User: The target is FliW, a flagellar assembly factor from Paenibacillus, possibly shown as a single domain. The binder is a nanobody, numbered sequentially along its chain. These are the starting sequences.
Target: MNVDSPVFLFDQGIPGFENLRQFIFLEIEGNIPMRLMKSLEDQHISLLVVSPFFIYPEYEWELSEPVKQELLIKTEADVEVWSIVTLPAEPSQATLNLLAPLVLNRNEKVGKQLILHDSTYSSRAPLIRA
Starting nanobody: EVQLVESGGGLVQAGGSLRLFCAASGFTVSDFYMAWLRQAPGKRREWVALISQEGNTRYADSVKDRFTISRDNAKNTVSLQMNSLKPEDTAIYFCARIGPLKNRLWGQGTQVTVSS

In silico complex, binder last:
């Protein structure tokens, strides 16, 4: 199926790449819900992301009203959450960042990286759980 | 109004089978991760099985190869096929919508009792 990937606007960029605002999320074939988050503004910047709920179904936090307003979130069906994956040389040691989720409005095509300041979630949670 | 209603629980002998059903209203099940959890007497609630929006499934080790989660998008339902049941599977089973936000939407649960 030839479907163009929608462009998501990160109006504040993301930490470390504040000047990159336009991203696409490309599907990766496999048994785990993963995407390649690619910058349209710098072809060298691609981030691997995973659905945190597939790995950690207990993952839960509150989205503040200011963030809901910023992202134009009206219902829970608007919301997608991704966690950035870090792949070290040893793939069994891969981690995902549960402390700083990427939050998207799938309908309005906007996104933001949050930091869960009051949580105990790890920025380097194991992707492969023991 | 959003709602989940579980059914299909009951009393069954060890080695037997049951199929649980979860009917959703007020939202589309394929837009969310859906899960089954269970709570045995005196124990914490534990996840059992989940299914992603794309249909990927994952199971707790204790039920792997015995339980199968599935989704019927036309009926807006999620089900849990439970085979080779053990007394240790005795619990209240809850269907849940796993959300990106703090959303513990689940029903009242359905009792499964496995006799030896």
């Amino acid at each position: 199926m030839n479907v163009d990937s929608p462009v998501f606007l990160f109006d504040q960029g993301i930490p470390g790449f504040e000047n990159l605002r336009q991203f696409i999320f490309l599907e990766i074939e496999g048994n785990i819900p993963m995407r390649l988050m690619k910058s349209l503004e710098d072809q060298h910047i691609s981030l691997l992301v995973v659905s945190p709920f597939f790995i950690y179904p207990e993952y839960e936090w509150e989205l503040s009203e200011p963030v809901k307003q910023e992202l134009l979130i009206k219902t829970e069906a608007d919301v997608e959450v991704w966690s950035i994956v870090t792949l070290p040389a040893e793939p069994s040691q891969a981690t995902l960042n549960l402390l700083a989720p990427l939050v998207l409005n799938r309908n309005e095509k906007v996104g933001k990286q949050l930091i869960l300041h009051d949580s105990t979630y790890s920025s380097r949670a194991p992707l492969i759980r023991a | 109004e959003v709602q989940l209603v579980e059914s299909g629980g009951g009393l069954v002998q060890a080695g037997g089978s049951l199929r649980l059903f979860c009917a959703a209203s007020g939202f589309t099940v394929s837009d969310f991760y859906m899960a089954w959890l269970r709570q045995a007497p005196g124990k914490r609630r534990e996840w059992v099985a989940l299914i992603s929006q794309e249909g990927n499934t994952r199971y707790a080790d204790s039920v792997k190869d015995r339980f199968t989660i599935s989704r019927d998008n036309a009926k807006n339902t999620v089900s849990l096929q439970m085979n080779s049941l053990k007394p240790e599977d005795t619990a209240i089973y809850f269907c849940a919508r796993i959300g990106p936000l703090k959303n513990r939407l689940w029903g009242q649960g359905t009792q499964v009792t496995v006799s030896s």
What does the site look like?

Model: It mixes greasy and charged ground. The target's Phe53, Phe54, Pro57, Leu63, Val79 and Val81 offer hydrophobic surface, Glu60, Glu62 and Glu76 supply negative charge, and Arg35, Arg106 and Arg129 supply positive charge. In the starting pose, binder Tyr33 in CDR1 lies on Phe53 and Phe54, Arg58 in CDR2 bonds to the backbone of Phe54 and Ile55, and Arg97 in CDR3 pairs with Glu76. All these structures, and every ranking by predicted binding, come from computation; none was measured.

User: Take aspartate 31 to glutamate in CDR1, threonine 57 to leucine in CDR2 and proline 100 to aspartate in CDR3. How does that variant fare?

Model: It ranks far worse, so the start remains the running best. Pro100 had been resting on the target's Phe53 and Val81, while Asp31 and Thr57 made only light contact. With the mutations, the model can no longer place the binder dependably, so no new contacts can be read. A likely contributor is the charge that Asp100 would bring to a hydrophobic patch.

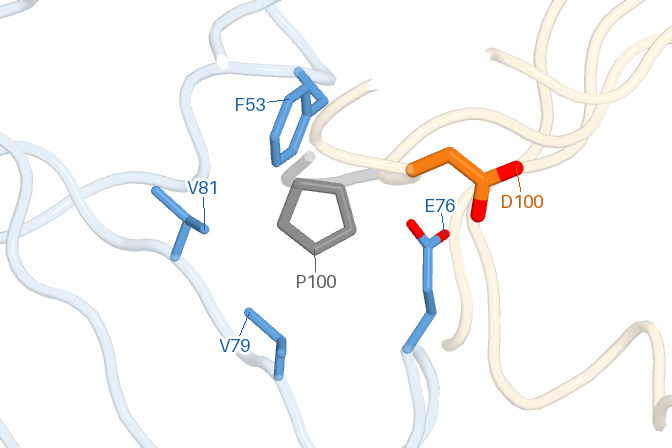
Proline 100 to aspartate near the target's Phe53, Glu76, Val79 and Val81, with the old side chain gray, the new one orange and the target's residues blue. Throughout, dashed lines are the polar contacts of just the one model drawn; the text counts only contacts that most of the models share.

User: From the start again, what about three CDR2 mutations: glutamate 54 to tyrosine, threonine 57 to leucine and arginine 58 to tyrosine?

Model: This variant ranks worse, and the start stays in front. Glu54 gives up its salt bridge with the target's Arg35, and Tyr54 meets Glu80 instead. Arg58 loses its bonds to the backbone of Phe54 and Ile55; Tyr58 bonds to Glu27 and lies on Ile32, Pro33 and Phe54. Leu57 finds no lasting partner. The whole pose moves, perhaps because the charged anchors at 54 and 58 are gone.

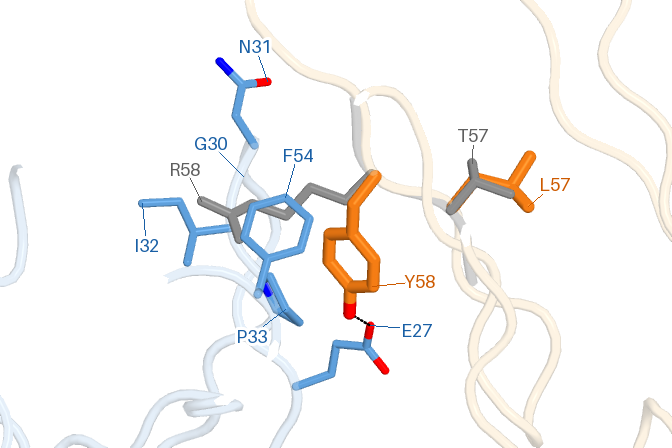
Arginine 58 to tyrosine and threonine 57 to leucine, near the target's Glu27, Gly30, Asn31, Ile32, Pro33 and Phe54.

User: Now tyrosine 33 to valine in CDR1, with leucine 101 to arginine in CDR3?

Model: That pair ranks far better and becomes the running best. Val33 keeps Phe53 and Phe54 but drops Tyr33's hydrogen bond to the target's Ser51. Leu101 had sat against Leu63 and Glu76; Arg101 forms salt bridges with Glu60 and Glu62, and its backbone pairs with that of Trp61. A positive side chain plausibly suits this acidic stretch better than leucine, though the two mutations were not tested apart.

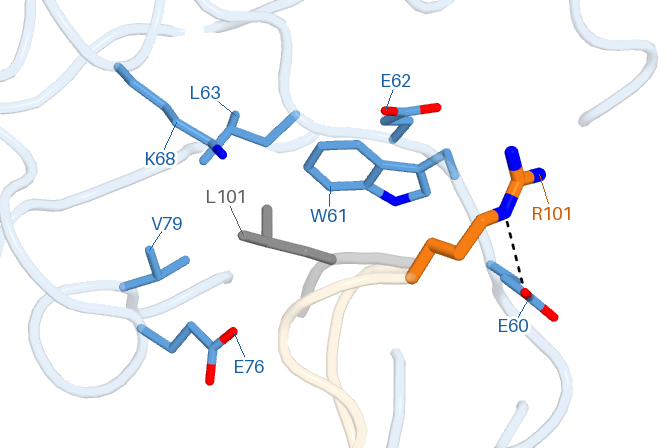
Leucine 101 to arginine near the target's Glu60, Trp61, Glu62, Leu63, Lys68, Glu76 and Val79.

User: With Val33 and Arg101 carried forward, try arginine 58 to tryptophan and arginine 101 to lysine.

Model: The variant ranks far worse and is dropped. Trp58 spreads over the target's Asn31, Ile32, Pro33 and Phe54, but the bonds from Arg58 to the backbone of Phe54 and Ile55 disappear. Lys101 still touches Glu60 and Glu62 without forming salt bridges. The pose shifts too; the lost polar bonds may outweigh the added aromatic contact.

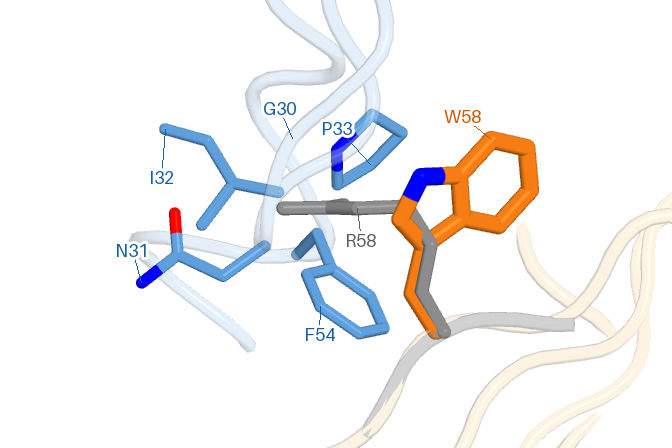
Arginine 58 to tryptophan near the target's Gly30, Asn31, Ile32, Pro33 and Phe54.

User: And aspartate 31 to glutamate in CDR1 with glycine 99 to isoleucine in CDR3?

Model: It ranks far worse, leaving the running best unchanged. Glu31 keeps a backbone bond to the target's Arg106 but loses Asp31's packing there. Gly99 had only brushed Phe53 and Tyr59; Ile99 presses on Glu76, and Arg101 swaps its Glu60 salt bridge for one with Glu76. Ile99's bulk may disturb the loop, but these contacts don't fully explain so large a drop.

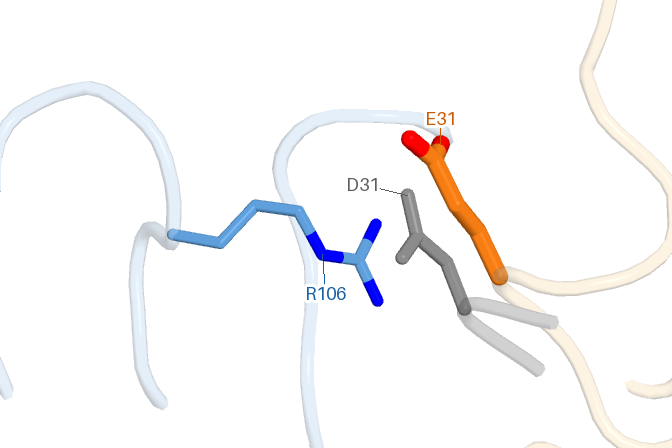
Aspartate 31 to glutamate near the target's Arg106.

User: What if glutamine 53 in CDR2 becomes tyrosine and arginine 101 becomes alanine?

Model: Again the variant ranks far worse, and the running best holds. Tyr53 gains a hydrogen bond to the target's Ser51 and contact with Trp82, where Gln53 had made only light touches. Ala101 keeps the backbone pairing with Trp61 but has no charge to offer Glu60 and Glu62. Losing those salt bridges is a plausible cost that Tyr53 does not repay.

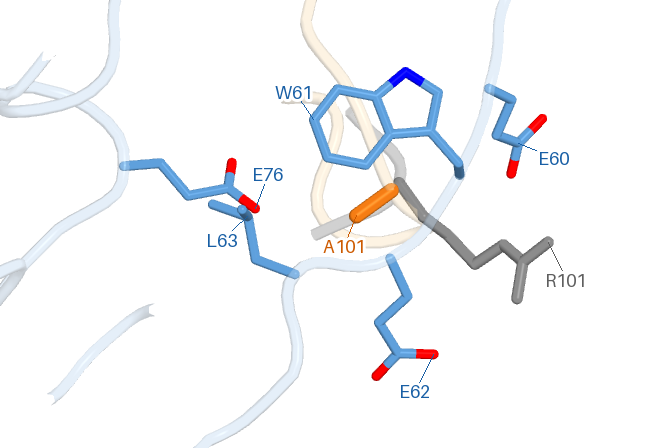
Arginine 101 to alanine near the target's Glu60, Trp61, Glu62, Leu63 and Glu76.

User: Consider leucine 50 and glutamine 53 in CDR2, both to phenylalanine, plus proline 100 to valine.

Model: Together they rank far worse, so nothing is carried forward. Phe50 keeps the target's Phe54 but trades Pro57 for Pro33. Phe53 lands on Glu80 and Arg106, a charged setting that may suit an aromatic ring poorly. Val100 retains Phe53 and Trp61 and exchanges Val81 for Leu63. The pose also shifts, so the blame cannot be divided.

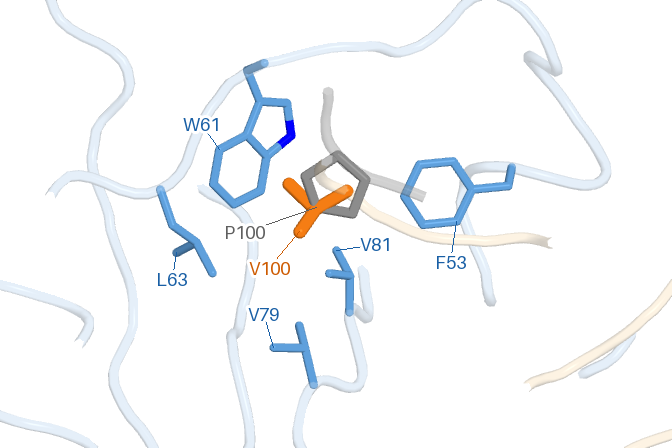
Proline 100 to valine near the target's Phe53, Trp61, Leu63, Val79 and Val81.

User: Next, three neighbours in CDR3: glycine 99 to valine, proline 100 to glycine and arginine 101 to lysine.

Model: This one ranks far worse, and the running best survives. Val99 makes only glancing contact. Gly100 gains a backbone bond with the target's Trp61 but loses Pro100's packing on Phe53, Trp61 and Val81. Lys101 leaves Glu60 and Glu62 and ends up near Lys68, where like charges would be expected to repel.

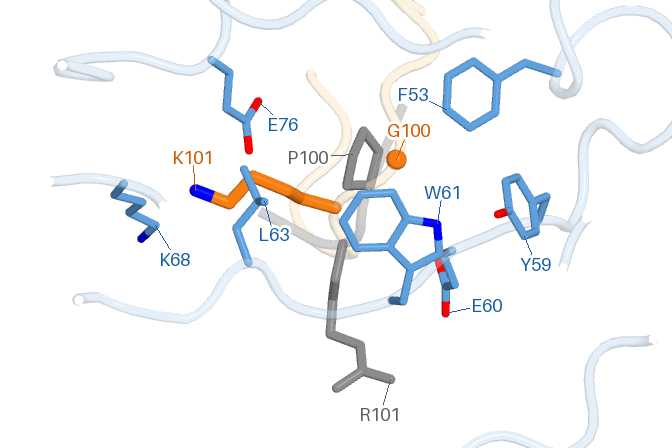
Arginine 101 to lysine and proline 100 to glycine, near the target's Phe53, Tyr59, Glu60, Trp61, Leu63, Lys68 and Glu76.

User: How about threonine 57 to serine in CDR2, with arginine 97 and isoleucine 98 in CDR3 both to lysine?

Model: The variant ranks better and becomes the new running best. Ser57 still only grazes the target's Phe54. Lys97 replaces Arg97's salt bridge with packing on Glu76 and a bond to its backbone. Lys98 keeps Ile98's contact with Phe53, adds Pro57 and bonds to Pro57's backbone. Arg101 now pairs with Glu76. Lysine's long chain may let position 98 serve both greasy and polar neighbours, but the gain belongs to the set.

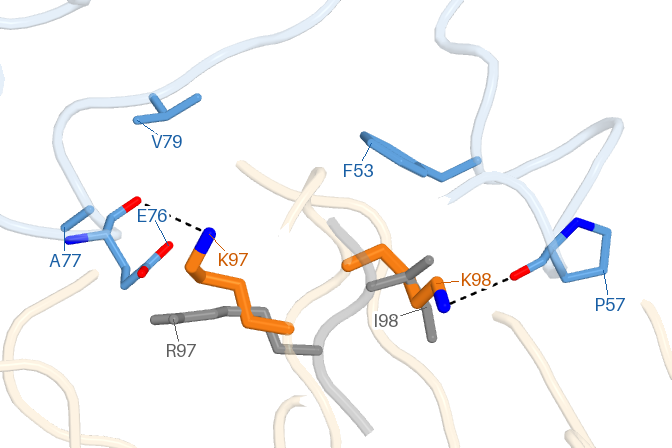
Isoleucine 98 and arginine 97 to lysine, near the target's Phe53, Pro57, Glu76, Ala77 and Val79.

User: With Ser57, Lys97 and Lys98 now included, try phenylalanine 32 to isoleucine in CDR1 and glycine 99 to alanine.

Model: That ranks far worse and goes no further. Phe32 had packed on the target's Ala77; Ile32 merely brushes Val79. Ala99 keeps only a faint touch on Phe53. Elsewhere, Val33 loses Phe53 and Pro100 loses its backbone bond with Trp61. The smaller side chain at 32 may fill the space less well.

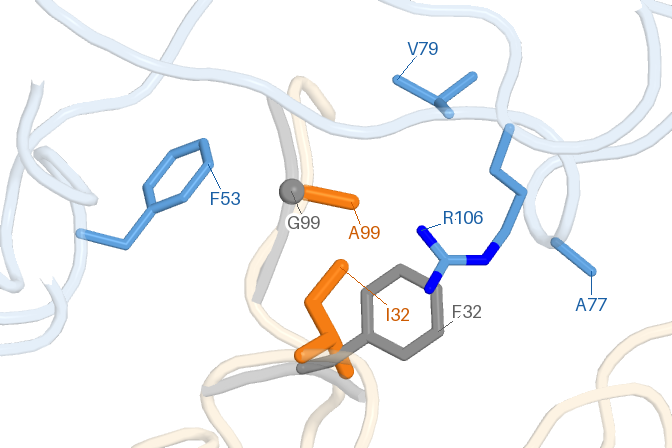
Phenylalanine 32 to isoleucine and glycine 99 to alanine, near the target's Phe53, Ala77, Val79 and Arg106.

User: And phenylalanine 27 to tyrosine in CDR1, with proline 100 to glutamine and asparagine 103 to methionine in CDR3?

Model: It ranks far worse; the running best is untouched. Tyr27 does gain packing on the target's Ala77. Gln100, however, keeps only Trp61, where Pro100 had also covered Leu63, Val79 and Val81. Met103 loses the backbone bond to Glu60. Polar glutamine is probably a poorer match for that hydrophobic cluster.

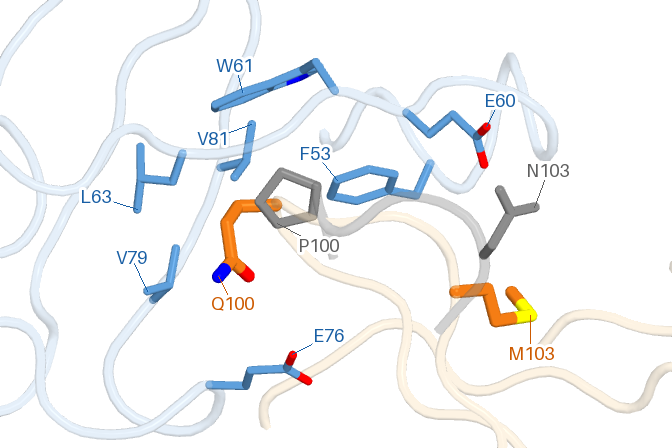
Proline 100 to glutamine and asparagine 103 to methionine, near the target's Phe53, Glu60, Trp61, Leu63, Glu76, Val79 and Val81.

User: What about valine 33 to leucine, asparagine 56 to aspartate in CDR2 and arginine 101 to lysine?

Model: The trio ranks worse, so it is set aside. Leu33 holds the same two phenylalanines, Phe53 and Phe54. Asn56 had bonded to the backbone of the target's Gly30 and Asn31; Asp56 only packs on Asn31. Lys101 keeps its backbone pairing with Trp61 and moves its salt bridge from Glu76 to Glu60. The bonds lost at 56 are one plausible cause.

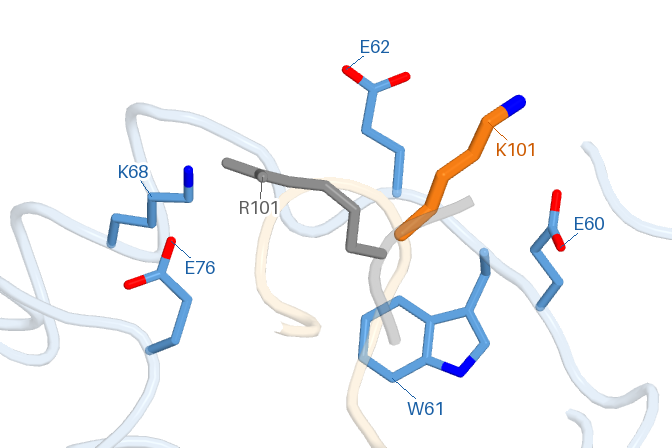
Arginine 101 to lysine near the target's Glu60, Trp61, Glu62, Lys68 and Glu76.

User: Try glutamine 53 to methionine, proline 100 to phenylalanine and arginine 101 to lysine.

Model: This variant also ranks worse and is not kept. Met53 settles on the target's Trp82. Phe100 covers Trp61, Leu63 and Val79 and reaches Lys68 and Glu76, but loses Val81 and the backbone bond with Trp61. Lys101 preserves the Glu76 salt bridge but not its own backbone pairing with Trp61. The larger ring at 100 may unsettle that pairing.

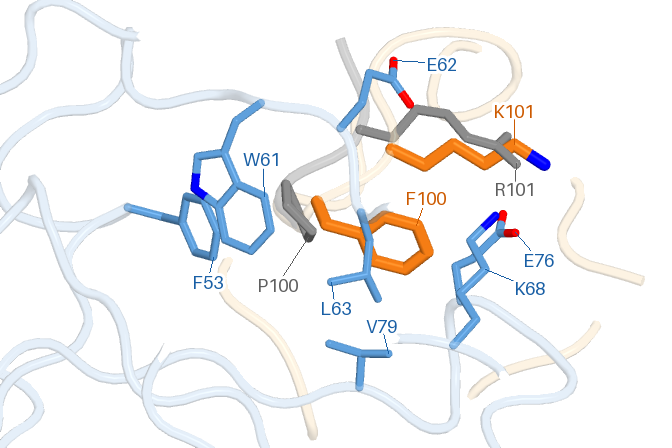
Proline 100 to phenylalanine and arginine 101 to lysine, near the target's Phe53, Trp61, Glu62, Leu63, Lys68, Glu76 and Val79.

User: Serine 52 to tyrosine in CDR2, glycine 99 to serine and proline 100 to methionine?

Model: Those mutations rank far worse, and the running best stands. Ser52 had packed on the target's Pro33 and Phe54, and Pro100 on the hydrophobic cluster around Trp61. The model finds no trustworthy pose for the variant, so its contacts cannot explain the fall. Tyr52's extra bulk in a contacting position is only a possible factor.

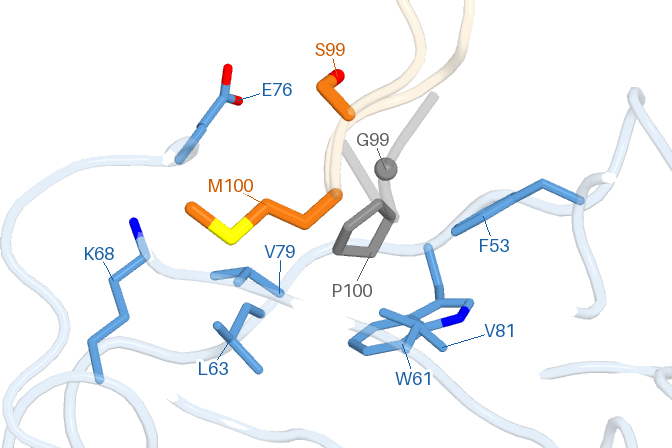
Proline 100 to methionine and glycine 99 to serine, near the target's Phe53, Trp61, Leu63, Lys68, Glu76, Val79 and Val81.

User: Then phenylalanine 32 to glutamate with serine 52 to valine?

Model: They rank far worse together, so both are discarded. Glu32 leaves the target's Ala77 and forms a salt bridge with Arg106, but Asp31 loses its own salt bridge there. Val52 keeps Pro33 and Phe54. Two neighbouring acids competing for one arginine may gain little, while the aromatic contact is lost.

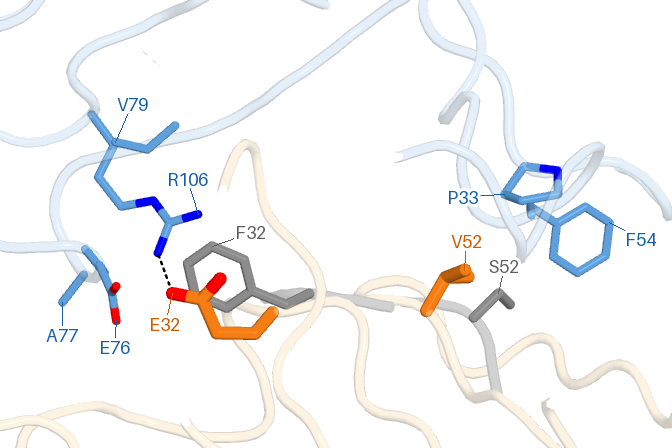
Phenylalanine 32 to glutamate and serine 52 to valine, near the target's Pro33, Phe54, Glu76, Ala77, Val79 and Arg106.

User: Now lysine 98 to valine and glycine 99 to methionine.

Model: The pair ranks far worse, and Lys98 and Gly99 stay. Val98 still meets the target's Phe53 but loses Pro57, including the bond to its backbone. Met99 packs on Glu76, while Lys97's packing there is lost. Valine is too short and nonpolar to replace lysine's polar bond, which may be part of the cost.

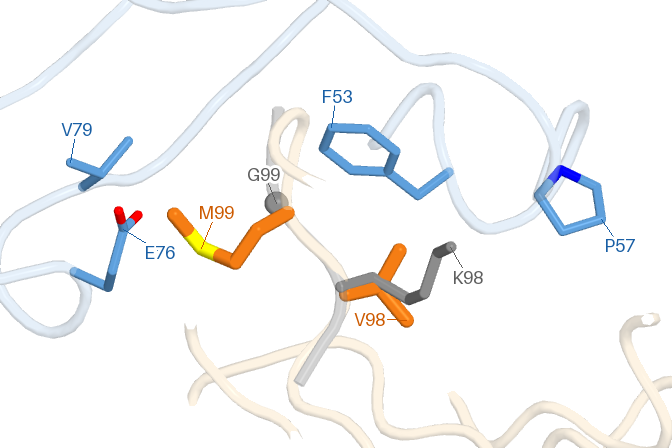
Lysine 98 to valine and glycine 99 to methionine, near the target's Phe53, Pro57, Glu76 and Val79.

User: What do glycine 26 to alanine, aspartate 31 to glycine and serine 57 to alanine do?

Model: They rank worse, leaving the running best in place. Asp31 had formed a salt bridge with the target's Arg106, which Gly31 barely reaches. Ala26 loses a faint touch on Ala77, and Ala57 grazes Phe54 much as Ser57 did. The missing negative charge at 31 is the clearest candidate.

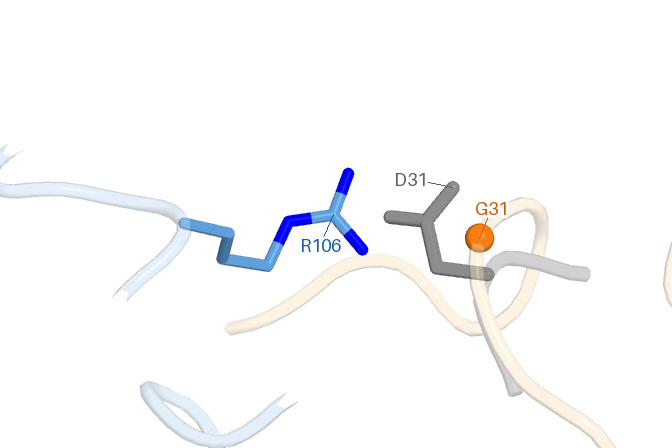
Aspartate 31 to glycine near the target's Arg106.

User: And phenylalanine 27 to glycine, proline 100 to arginine and arginine 101 to serine?

Model: That variant ranks far worse and is rejected. Arg100 still packs on the target's Trp61, Leu63, Val79 and Val81, but the backbone bond with Trp61 is gone. Ser101 touches Glu62 and loses both the Glu76 salt bridge and its backbone pairing with Trp61. Gly27 makes no steady contact. Removing the positive charge at 101 plausibly hurts beside these acids.

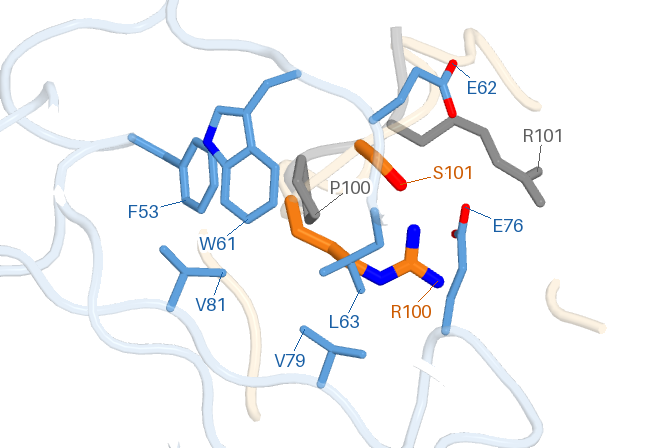
Proline 100 to arginine and arginine 101 to serine, near the target's Phe53, Trp61, Glu62, Leu63, Glu76, Val79 and Val81.

User: Which design finishes on top?

Model: The one carrying Val33, Ser57, Lys97, Lys98 and Arg101. It ranks far better than the start, with a confident predicted interface, though whether it really binds is unknown.
Best design: EVQLVESGGGLVQAGGSLRLFCAASGFTVSDFVMAWLRQAPGKRREWVALISQEGNSRYADSVKDRFTISRDNAKNTVSLQMNSLKPEDTAIYFCAKKGPRKNRLWGQGTQVTVSS

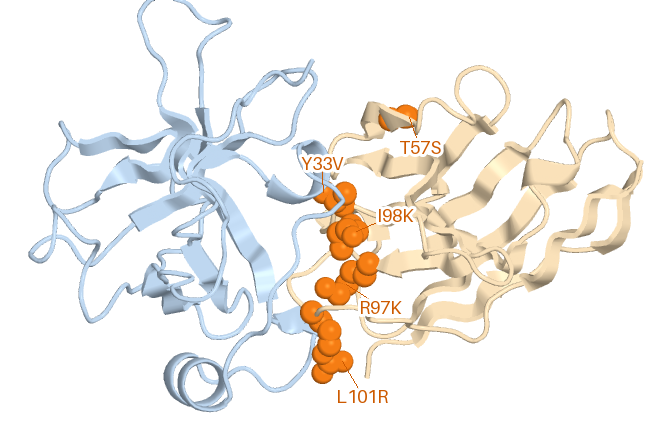
The whole complex, with the target pale blue, the binder pale orange and the side chains that differ from the start as orange spheres.

User: So what does this target want from a binder?

Model: The predictions favor a positive CDR3 tip facing Glu60, Glu62 and Glu76. Arginine at 101 fits best there; lysine, alanine and serine all appear in variants that rank lower. Lysines at 97 and 98 add bonds to the target's backbone. Between them and Arg101, compact Gly99 and Pro100 look worth keeping, since every replacement tried sits in a losing variant.

In CDR1, the predictions favor Asp31 for Arg106, Phe32 against Ala77, and a modest hydrophobic residue such as Val33 on Phe53 and Phe54. In CDR2, they favor Glu54 for Arg35, and Asn56 and Arg58 for their bonds to the target's backbone. Avoid trading those polar anchors for aromatic surface, adding bulk at 99, or placing an acid at 100. Because mutations were always made in groups, these remain leanings about single positions, not proof.